The target was a plasmid stabilization protein from Thermoprotei: MGCEIKLGRSAGKFLRKTSKDLAKRIHERLRGLSENPICEEKLKGRLKELCKTRVGSYRIAYQLKPCTIIVIDIGHRERFYEKLRHLLK

The starting binder was a nanobody, numbered sequentially along its chain: EVQLVESGGGVVQPGGSLRLSCAASGFTFSDYSMYWYRQAAGIERELIASITFIGFTSYVDSVKGRFTISRDNSENTMYLQMNSLRAEDTGLYYCAAEKGIIFPSPKSKFYWGQGTLVTVSS

Folding the sequences together gives this model.
């Protein structure tokens, strides 16, 4: 049993709407993070407390806390930063 | 007041079927991931099936293909359909709930039901 994964509202909404195939792939990537909770890539600037990982052309923004990962948003690479800055205003 | 109430347990022969229910109240059901845990005598509780608030299901290997978890958000109820039951499935079955989680951890703070007993014997 790994570390806890919580989904924020935006990330949950994305997973409810996306294709079953992509949702499965993201779910498996999050399982991997649960078992190895690291910050794969830090975001920059005002987003520096957030981490990023990827599934194909999609990006997952998350916060890493002691044995808890909070997924803030999931989105396509082309709109990832725009969407994330909007959510964090 | 949060309540989780399991029902549907009983005595059944090997190969038989049972359907467990977990009726929930006191919280927004659609925001919660739901879990079935099983406890055999002398053993710690084990997670056997989960259905997240976004609809993903997961099972331990020993029940895959035999058990099906489902939920009805309009009735605030989670279900476990158990088919092809075996003696090893005997135990106390608990439902549990946690808001906004898709993978629980040992630090998880669940709401728990009181359990419903399933006995598989001839």
């Amino acid at each position: 049993m790994g570390c806890e994964i919580k989904l924020g509202r935006s990330a949950g909404k994305f997973l409810r709407k996306t294709s079953k195939d992509l949702a499965k792939r993201i779910h498996e990537r999050l399982r991997g993070l649960s078992e190895n909770p690291i910050c794969e890539e830090k975001l920059k600037g005002r987003l520096k407390e957030l981490c990023k990982t990827r599934v194909g052309s999609y990006r997952i923004a998350y916060q890493l806390k002691p044995c808890t990962i909070i997924v803030i948003d999931i989105g396509h690479r082309e709109r990832f930063y725009e969407k994330l800055r909007h959510l964090l205003k | 007041e949060v309540q989780l109430v399991e029902s549907g347990g009983g005595v059944v022969q090997p190969g038989g079927s049972l359907r467990l229910s977990c009726a929930a109240s006191g919280f927004t059901f659609s925001d919660y991931s739901m879990y079935w845990y099983r406890q055999a005598a002398g053993i710690e509780r084990e997670l056997i099936a989960s259905i997240t608030f976004i609809g993903f299901t997961s099972y331990v290997d020993s029940v895959k293909g035999r058990f099906t978890i489902s939920r009805d958000n309009s009735e605030n109820t989670m279900y476990l359909q158990m088919n092809s039951l075996r003696a090893e499935d005997t135990g106390l079955y608990y439902c549990a709930a946690e808001k906004g989680i898709i993978f629980p951890s040992p630090k998880s703070k669940f709401y728990w039901g009181q359990g419903t007993l399933v006995t598989v014997s001839s």

The site combined a target strand (E4 to L7) with neighbouring helices and loops. In the binder's CDR3 loop, G100, I102 and F103 formed backbone hydrogen bonds with that strand. In CDR2, F53 and I54 lay against target L7, L15 and R16, while F56 met A23, K24 and H27.

All structures and effects were computed, and none was confirmed by experiment. Each mutant was built on and compared with the best design so far, and substitutions were kept only where stated.

## Mutant 1: P104->L

Binder P104, in CDR3, only grazed target M1 to E4. Leucine here was predicted to diminish binding sharply, and the binder could not be placed reliably. Such faint contacts did not explain the loss; the rigid proline ring may have held the loop in shape.

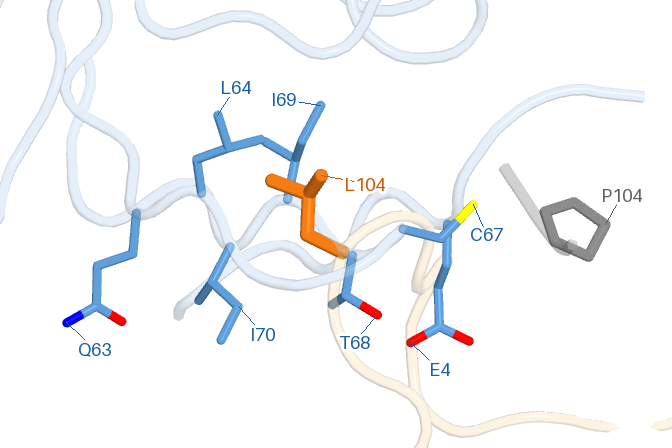
P104->L overlaid on the earlier pose near target E4, C67 and T68, with the old side chain gray, the new one orange and target residues blue. Only one of the repeated predictions is pictured each time, with dashes for its possible hydrogen bonds; the text goes by what most predictions agree on, which may be fewer bonds.

## Mutant 2: F56->Q and S105->F

Binder F56 rested on target A23, K24 and H27, and binder S105 on C3 and E4. By the model, the mutant was far less likely to bind. Its position was uncertain, and either the loss of a ring against the helix or added bulk beside the strand could have been responsible.

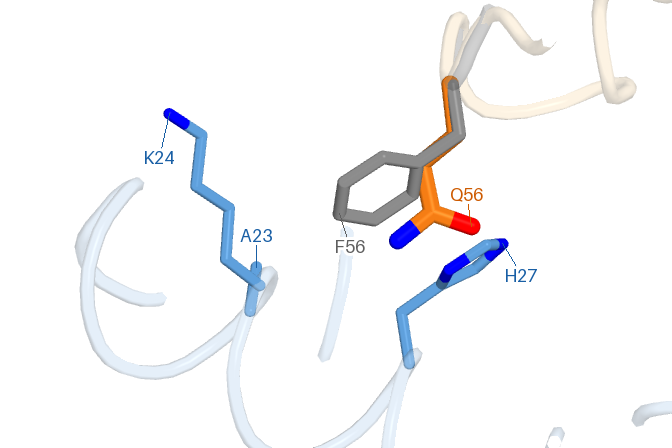
F56->Q overlaid on the earlier pose, with target A23, K24 and H27.

## Mutant 3: I101->V

Binder I101 lay across target E4, I5 and K6. Shortening it to valine was predicted to boost binding, and the substitution was kept. V101 still touched E4 and K6, though no longer I5. It may have fitted more easily between them while retaining the beta-branching that suits a strand.

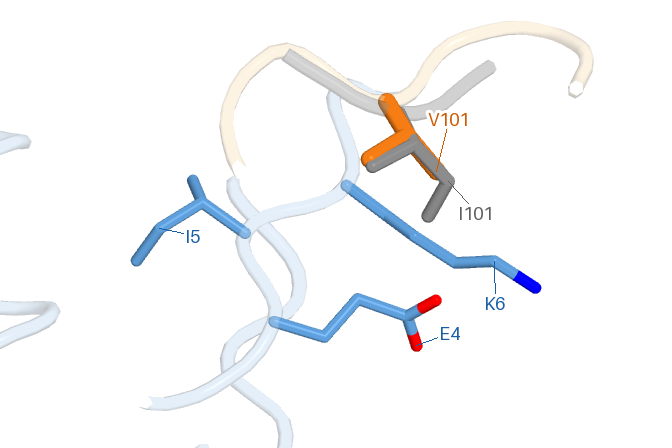
I101->V beside target E4, I5 and K6.

## Mutant 4: F103->Y and P106->Y

Binder F103 bonded to the backbone of target I5 and nestled among I5, H27, L30, R31 and S34; binder P106 touched M1. The two tyrosines greatly diminished predicted binding, leaving no dependable complex. A hydroxyl may have been costly in this partly nonpolar pocket, or removing proline may have loosened the loop.

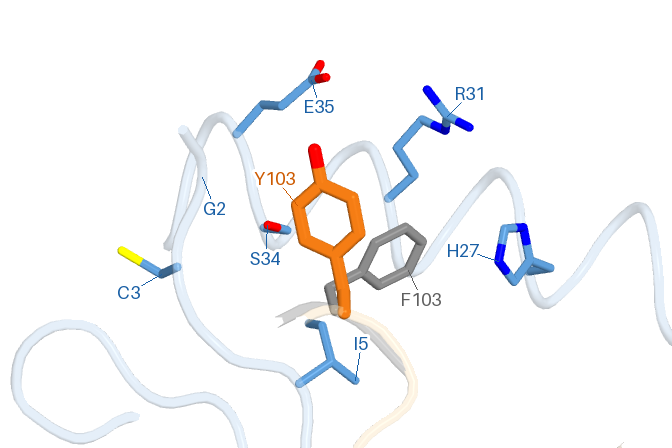
F103->Y among target I5, H27, R31 and S34.

## Mutant 5: I54->V

Binder I54, in CDR2, contacted target L15. Valine left predicted binding about the same and was not adopted here. V54 touched G12, L15 and R16, suggesting that a smaller branched hydrophobic residue covered this helical patch about as well.

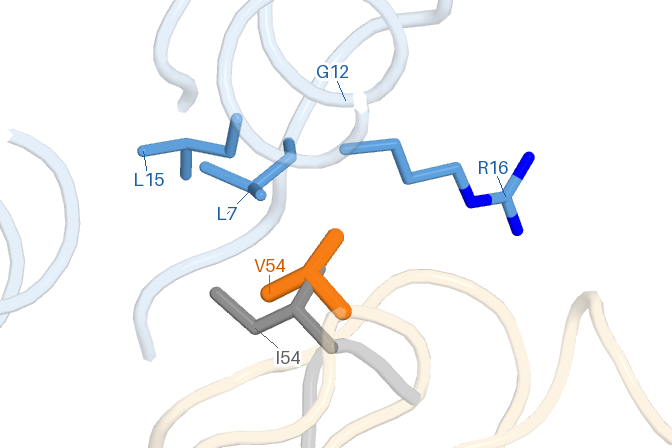
I54->V beside target G12, L15 and R16.

## Mutant 6: G100->L and F103->L

Binder G100 paired with the backbone of target L7, while F103 filled the pocket between I5 and the helix. With leucine at both positions, the binder was much less likely to bind, by the model. No reliable arrangement emerged; crowding at position 100 and an underfilled pocket were both plausible causes.

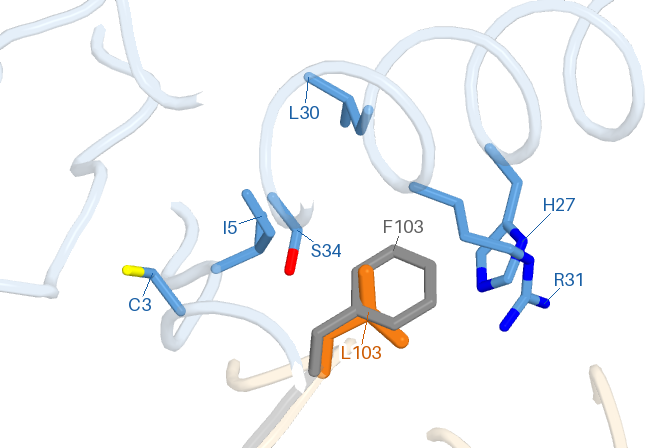
F103->L among target I5, H27, L30 and R31.

## Mutant 7: G100->N and F103->L

Asparagine replaced the binder glycine bonded to target L7, and leucine again replaced the ring beside target I5 and L30. Predicted binding fell steeply. The binder's placement was again unresolved. The shared loss of F103 was a possible cause, although neither mutant isolated it.

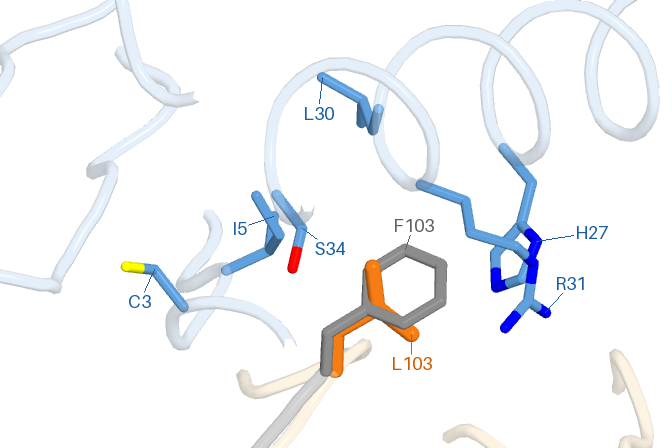
F103->L with target C3, I5, L30 and S34.

## Mutant 8: I102->L and F103->L

Binder I102 touched target I5, L7 and L30, next to F103 in its pocket. The paired leucines were predicted to diminish binding greatly.

Both kept their backbone bonds to target I5. L102 contacted I5, L7 and H27, L103 reached only I5 and R31, and binder F53 gained contact with G12. Neither leucine reached L30, suggesting that strand pairing could not make up for poorer packing against the helix.

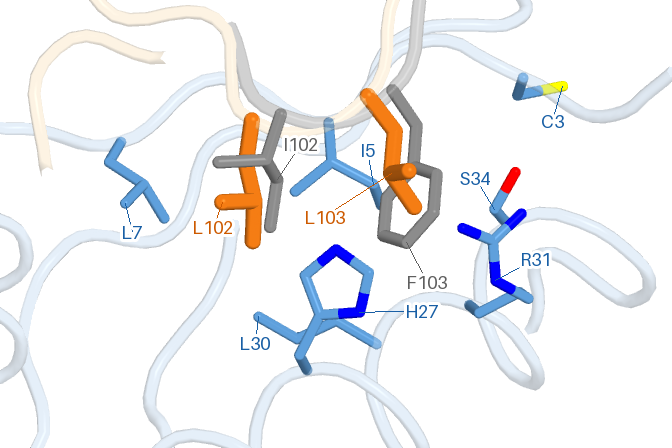
I102->L and F103->L among target I5, L7, H27, L30 and R31.

## Mutant 9: I102->V and F103->Q

Binder I102 and F103 both pressed against target I5 and L30. The model rated this mutant far less likely to bind and gave it no trustworthy position. A shorter side chain beside a polar amide probably covered these hydrophobic residues poorly.

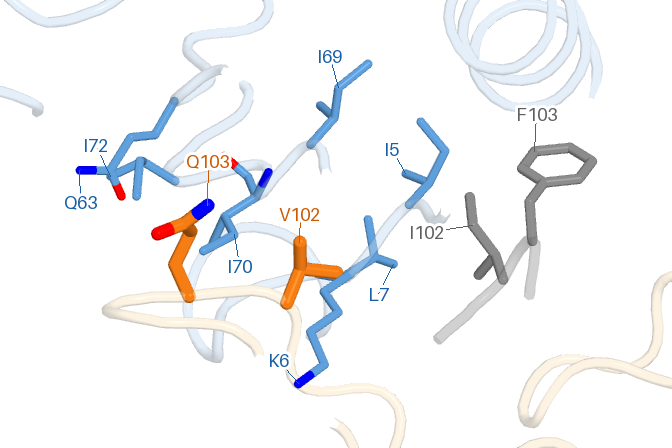
I102->V and F103->Q overlaid on the earlier pose, with target I5, K6 and L7.

## Mutant 10: V101->F and I102->L

Binder V101 sat against target E4 and K6, and I102 against I5, L7 and L30. A large drop in predicted binding followed the substitutions. New contacts could not be assigned, but phenylalanine may have been too bulky where valine had fitted.

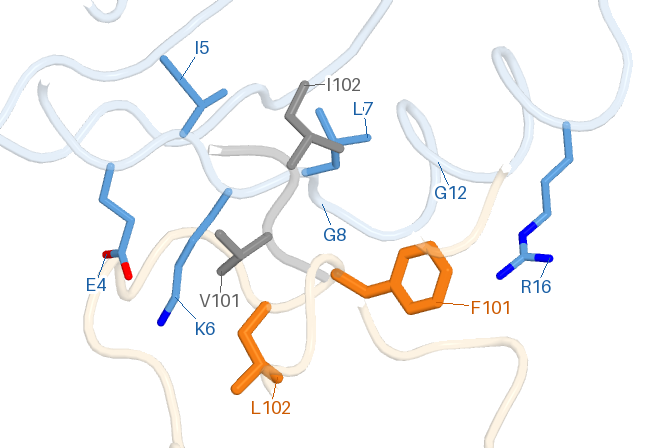
V101->F and I102->L overlaid on the earlier pose, with target E4, I5, K6 and L7.

## Mutant 11: I54->V and S108->T

Binder I54 touched target L15, and binder S108 formed a hydrogen bond with E4. Together the substitutions were predicted to boost binding, and both were carried forward.

V54 contacted L15 and R16, and T108 preserved the bond to E4. Binder F53 gained contact with G12, while binder E98 no longer sat near the like-charged target E4. Since I54->V alone had made little difference, the gain probably required threonine, whose branching may have steadied its hydrogen bond.

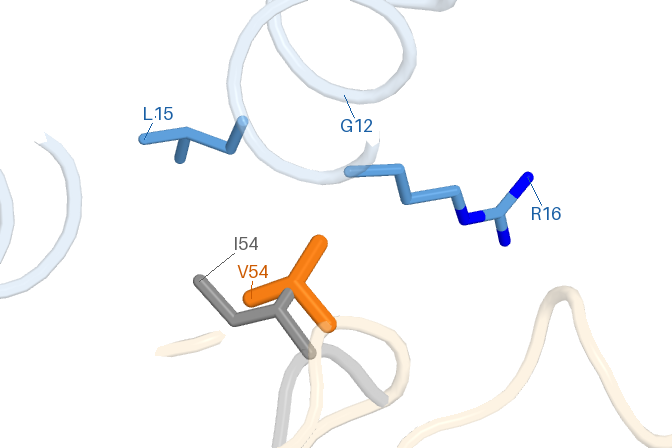
I54->V with target G12, L15 and R16.

## Mutant 12: S30->V and G100->P

Binder S30, in CDR1, bonded through its backbone to target R16, as G100 did to L7. This pair was predicted to diminish binding severely, and the complex was poorly defined. Proline restricts the backbone and lacks an amide hydrogen, so it may have disrupted strand pairing, though valine could also have contributed.

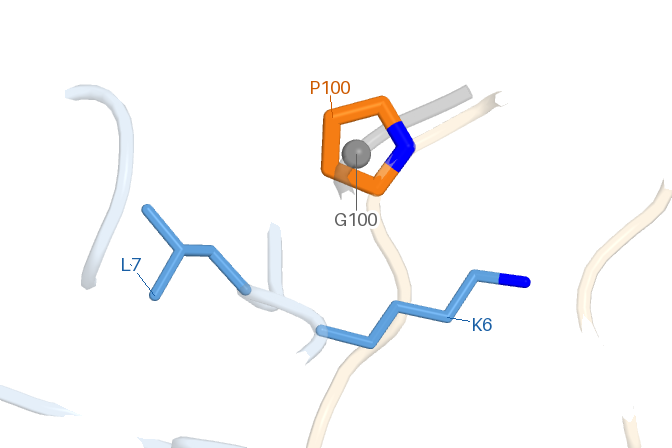
G100->P overlaid on the earlier pose, with target K6 and L7.

## Mutant 13: T57->I and E98->A

Binder T57 had no consistent target contact, whereas E98 now formed a salt bridge with target K6. By the model, the mutant was more likely to bind, and it became the best design so far.

Neither new residue engaged the target steadily, and binder F56 lost contact with K24, so the contacts did not explain the gain. Removing an acid from the vicinity of target E4 may have helped, as might an indirect effect of I57.

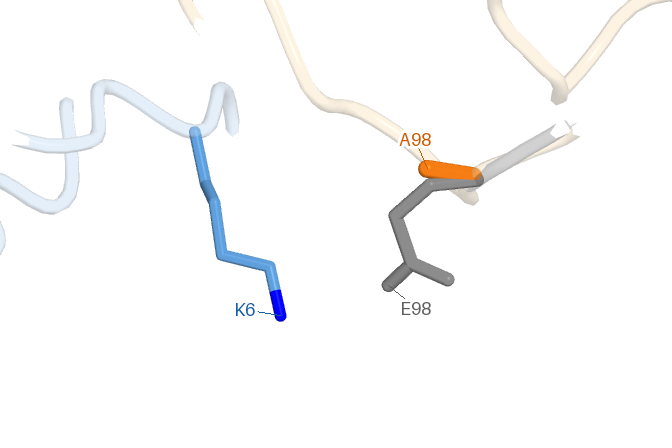
E98->A beside target K6.

## Mutant 14: F56->S and F103->Y

Binder F56 lay on target A23 and H27, and F103 occupied the pocket beside I5. Replacing both diminished predicted binding.

S56 only brushed H27. Y103 kept its backbone bond and its packing with I5, L30 and R31, and formed a hydrogen bond to the H27 backbone. Binder T108 gained packing with E4, but V54 lost L15. The new contacts apparently did not repay the lost hydrophobic coverage.

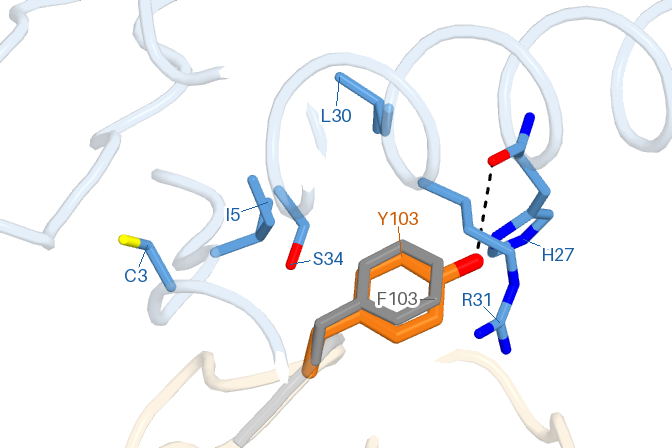
F103->Y among target I5, H27, L30 and R31.

## Mutant 15: G100->N and I102->L

Binder G100 bonded to target L7; I102 bonded to I5 and, in this design, leaned on L7. The mutant was about as likely to bind, by the model, and was not kept. Both backbone bonds survived, and L102 touched I5, L7, H27 and L30. Neither glycine nor isoleucine therefore seemed essential, at least with F103 present.

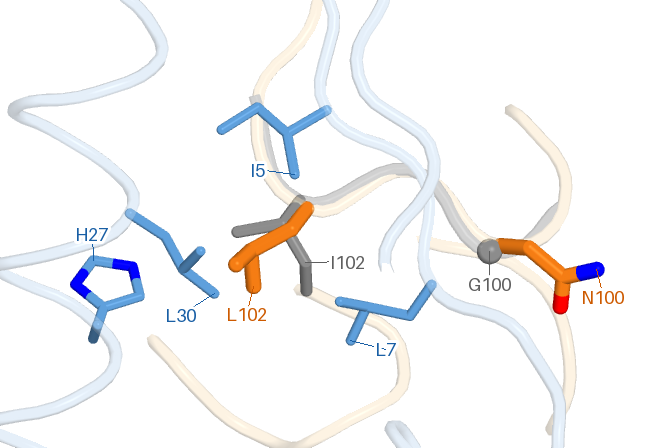
G100->N and I102->L with target I5, L7, H27 and L30.

## Mutant 16: G100->N and V101->G

Binder G100 paired with target L7, and V101 spanned E4 and K6. These substitutions were predicted to diminish binding. N100 held the backbone bond, but G101 only skimmed I5 and K6. As asparagine had just been tolerated, lost packing and added flexibility at position 101 were the likelier causes.

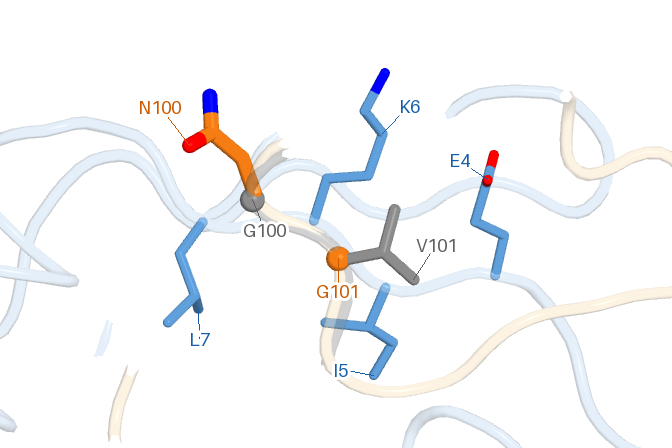
G100->N and V101->G along target E4 to L7.

## Mutant 17: D31->L and S105->K

Binder D31 lightly touched target R16, and S105 lay against C3 and E4. The model found this mutant less likely to bind. L31 made no lasting contact, K105 touched G2, C3 and E4, and binder P106 lost M1. Lysine may have shifted the loop, or removing aspartate may have weakened attraction to R16.

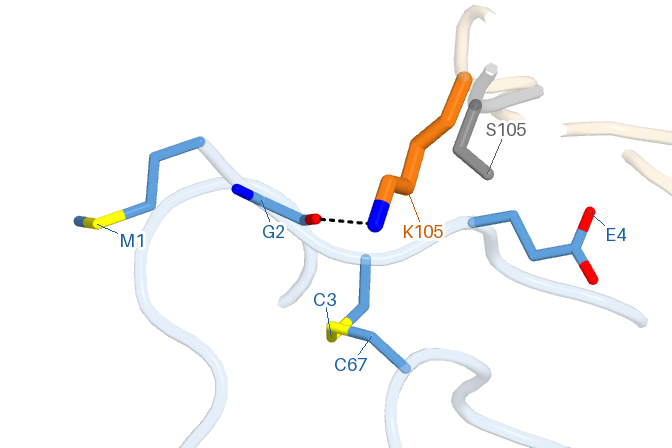
S105->K near target M1, G2, C3 and E4.

## Mutant 18: V101->D and I102->L

Binder V101 contacted target E4 and K6, while I102 bonded to I5 and touched L7. Predicted binding was greatly diminished.

D101 placed a negative charge near E4. L102 touched I5 and L7, but both it and F103 lost their backbone bonds to I5. Binder S105 and T108 also lost their packing and hydrogen bond, respectively, with E4. Given the tolerance of leucine in mutant 15, charge repulsion probably disrupted the pairing.

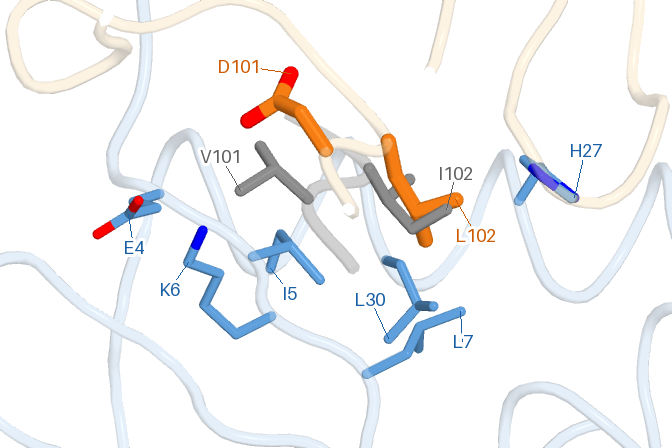
V101->D and I102->L with target E4, I5, K6 and L7.

## Mutant 19: V54->G and F56->L

Binder V54 covered target G12 and L15, and F56 covered A23 and H27. Shrinking both made binding far less likely, by the model. G54 had no stable contact, L56 retained only H27, and binder P106 lost M1. CDR2 probably offered too little hydrophobic surface to the helices.

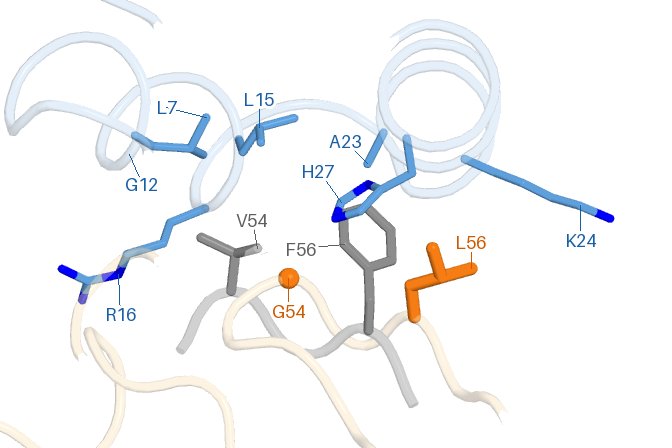
V54->G and F56->L near target G12, L15, A23 and H27.

## The final design and the target's preferences

The best design overall was mutant 13, which carried I54->V, T57->I, E98->A, I101->V and S108->T. By the model, it was far more likely to bind than the starting nanobody, and its interface was predicted with confidence.

Its sequence was: EVQLVESGGGVVQPGGSLRLSCAASGFTFSDYSMYWYRQAAGIERELIASITFVGFISYVDSVKGRFTISRDNSENTMYLQMNSLRAEDTGLYYCAAAKGVIFPSPKTKFYWGQGTLVTVSS

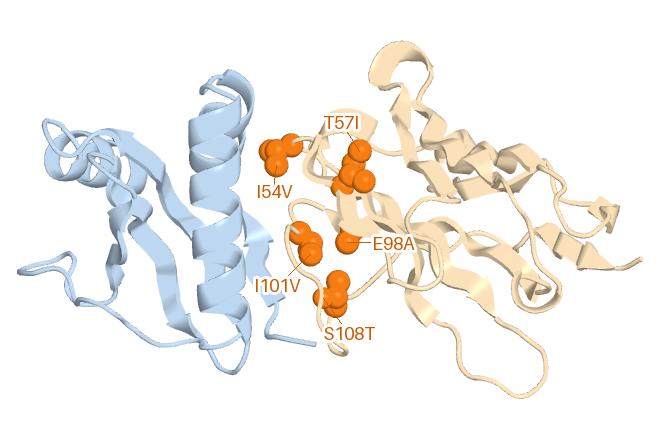
The final complex, with the target pale blue, the binder pale orange and side chains that differ from the start as orange spheres.

The predictions favored a CDR3 whose backbone paired with target I5 and L7 through binder positions 100, 102 and 103. They favored a compact valine at 101, an aliphatic residue at 102 and phenylalanine at 103, between strand and helix. Asparagine at 100 and leucine at 102 were tolerated together. Every mutant lacking F103 fared worse, although each carried a second substitution.

Around this core, the preferred binder had proline at 104, a small residue at 105 and threonine at 108 bonded to target E4. Its CDR2 covered the helices with a branched hydrophobic residue at 54 and a ring at 56. Binder F53 and K107 also made contacts but were never varied.

The predictions argued against replacing P104 and, on the evidence of paired substitutions, against an acid facing target E4, glycine or a large ring at 101, proline at 100, and stripping hydrophobic bulk from CDR2.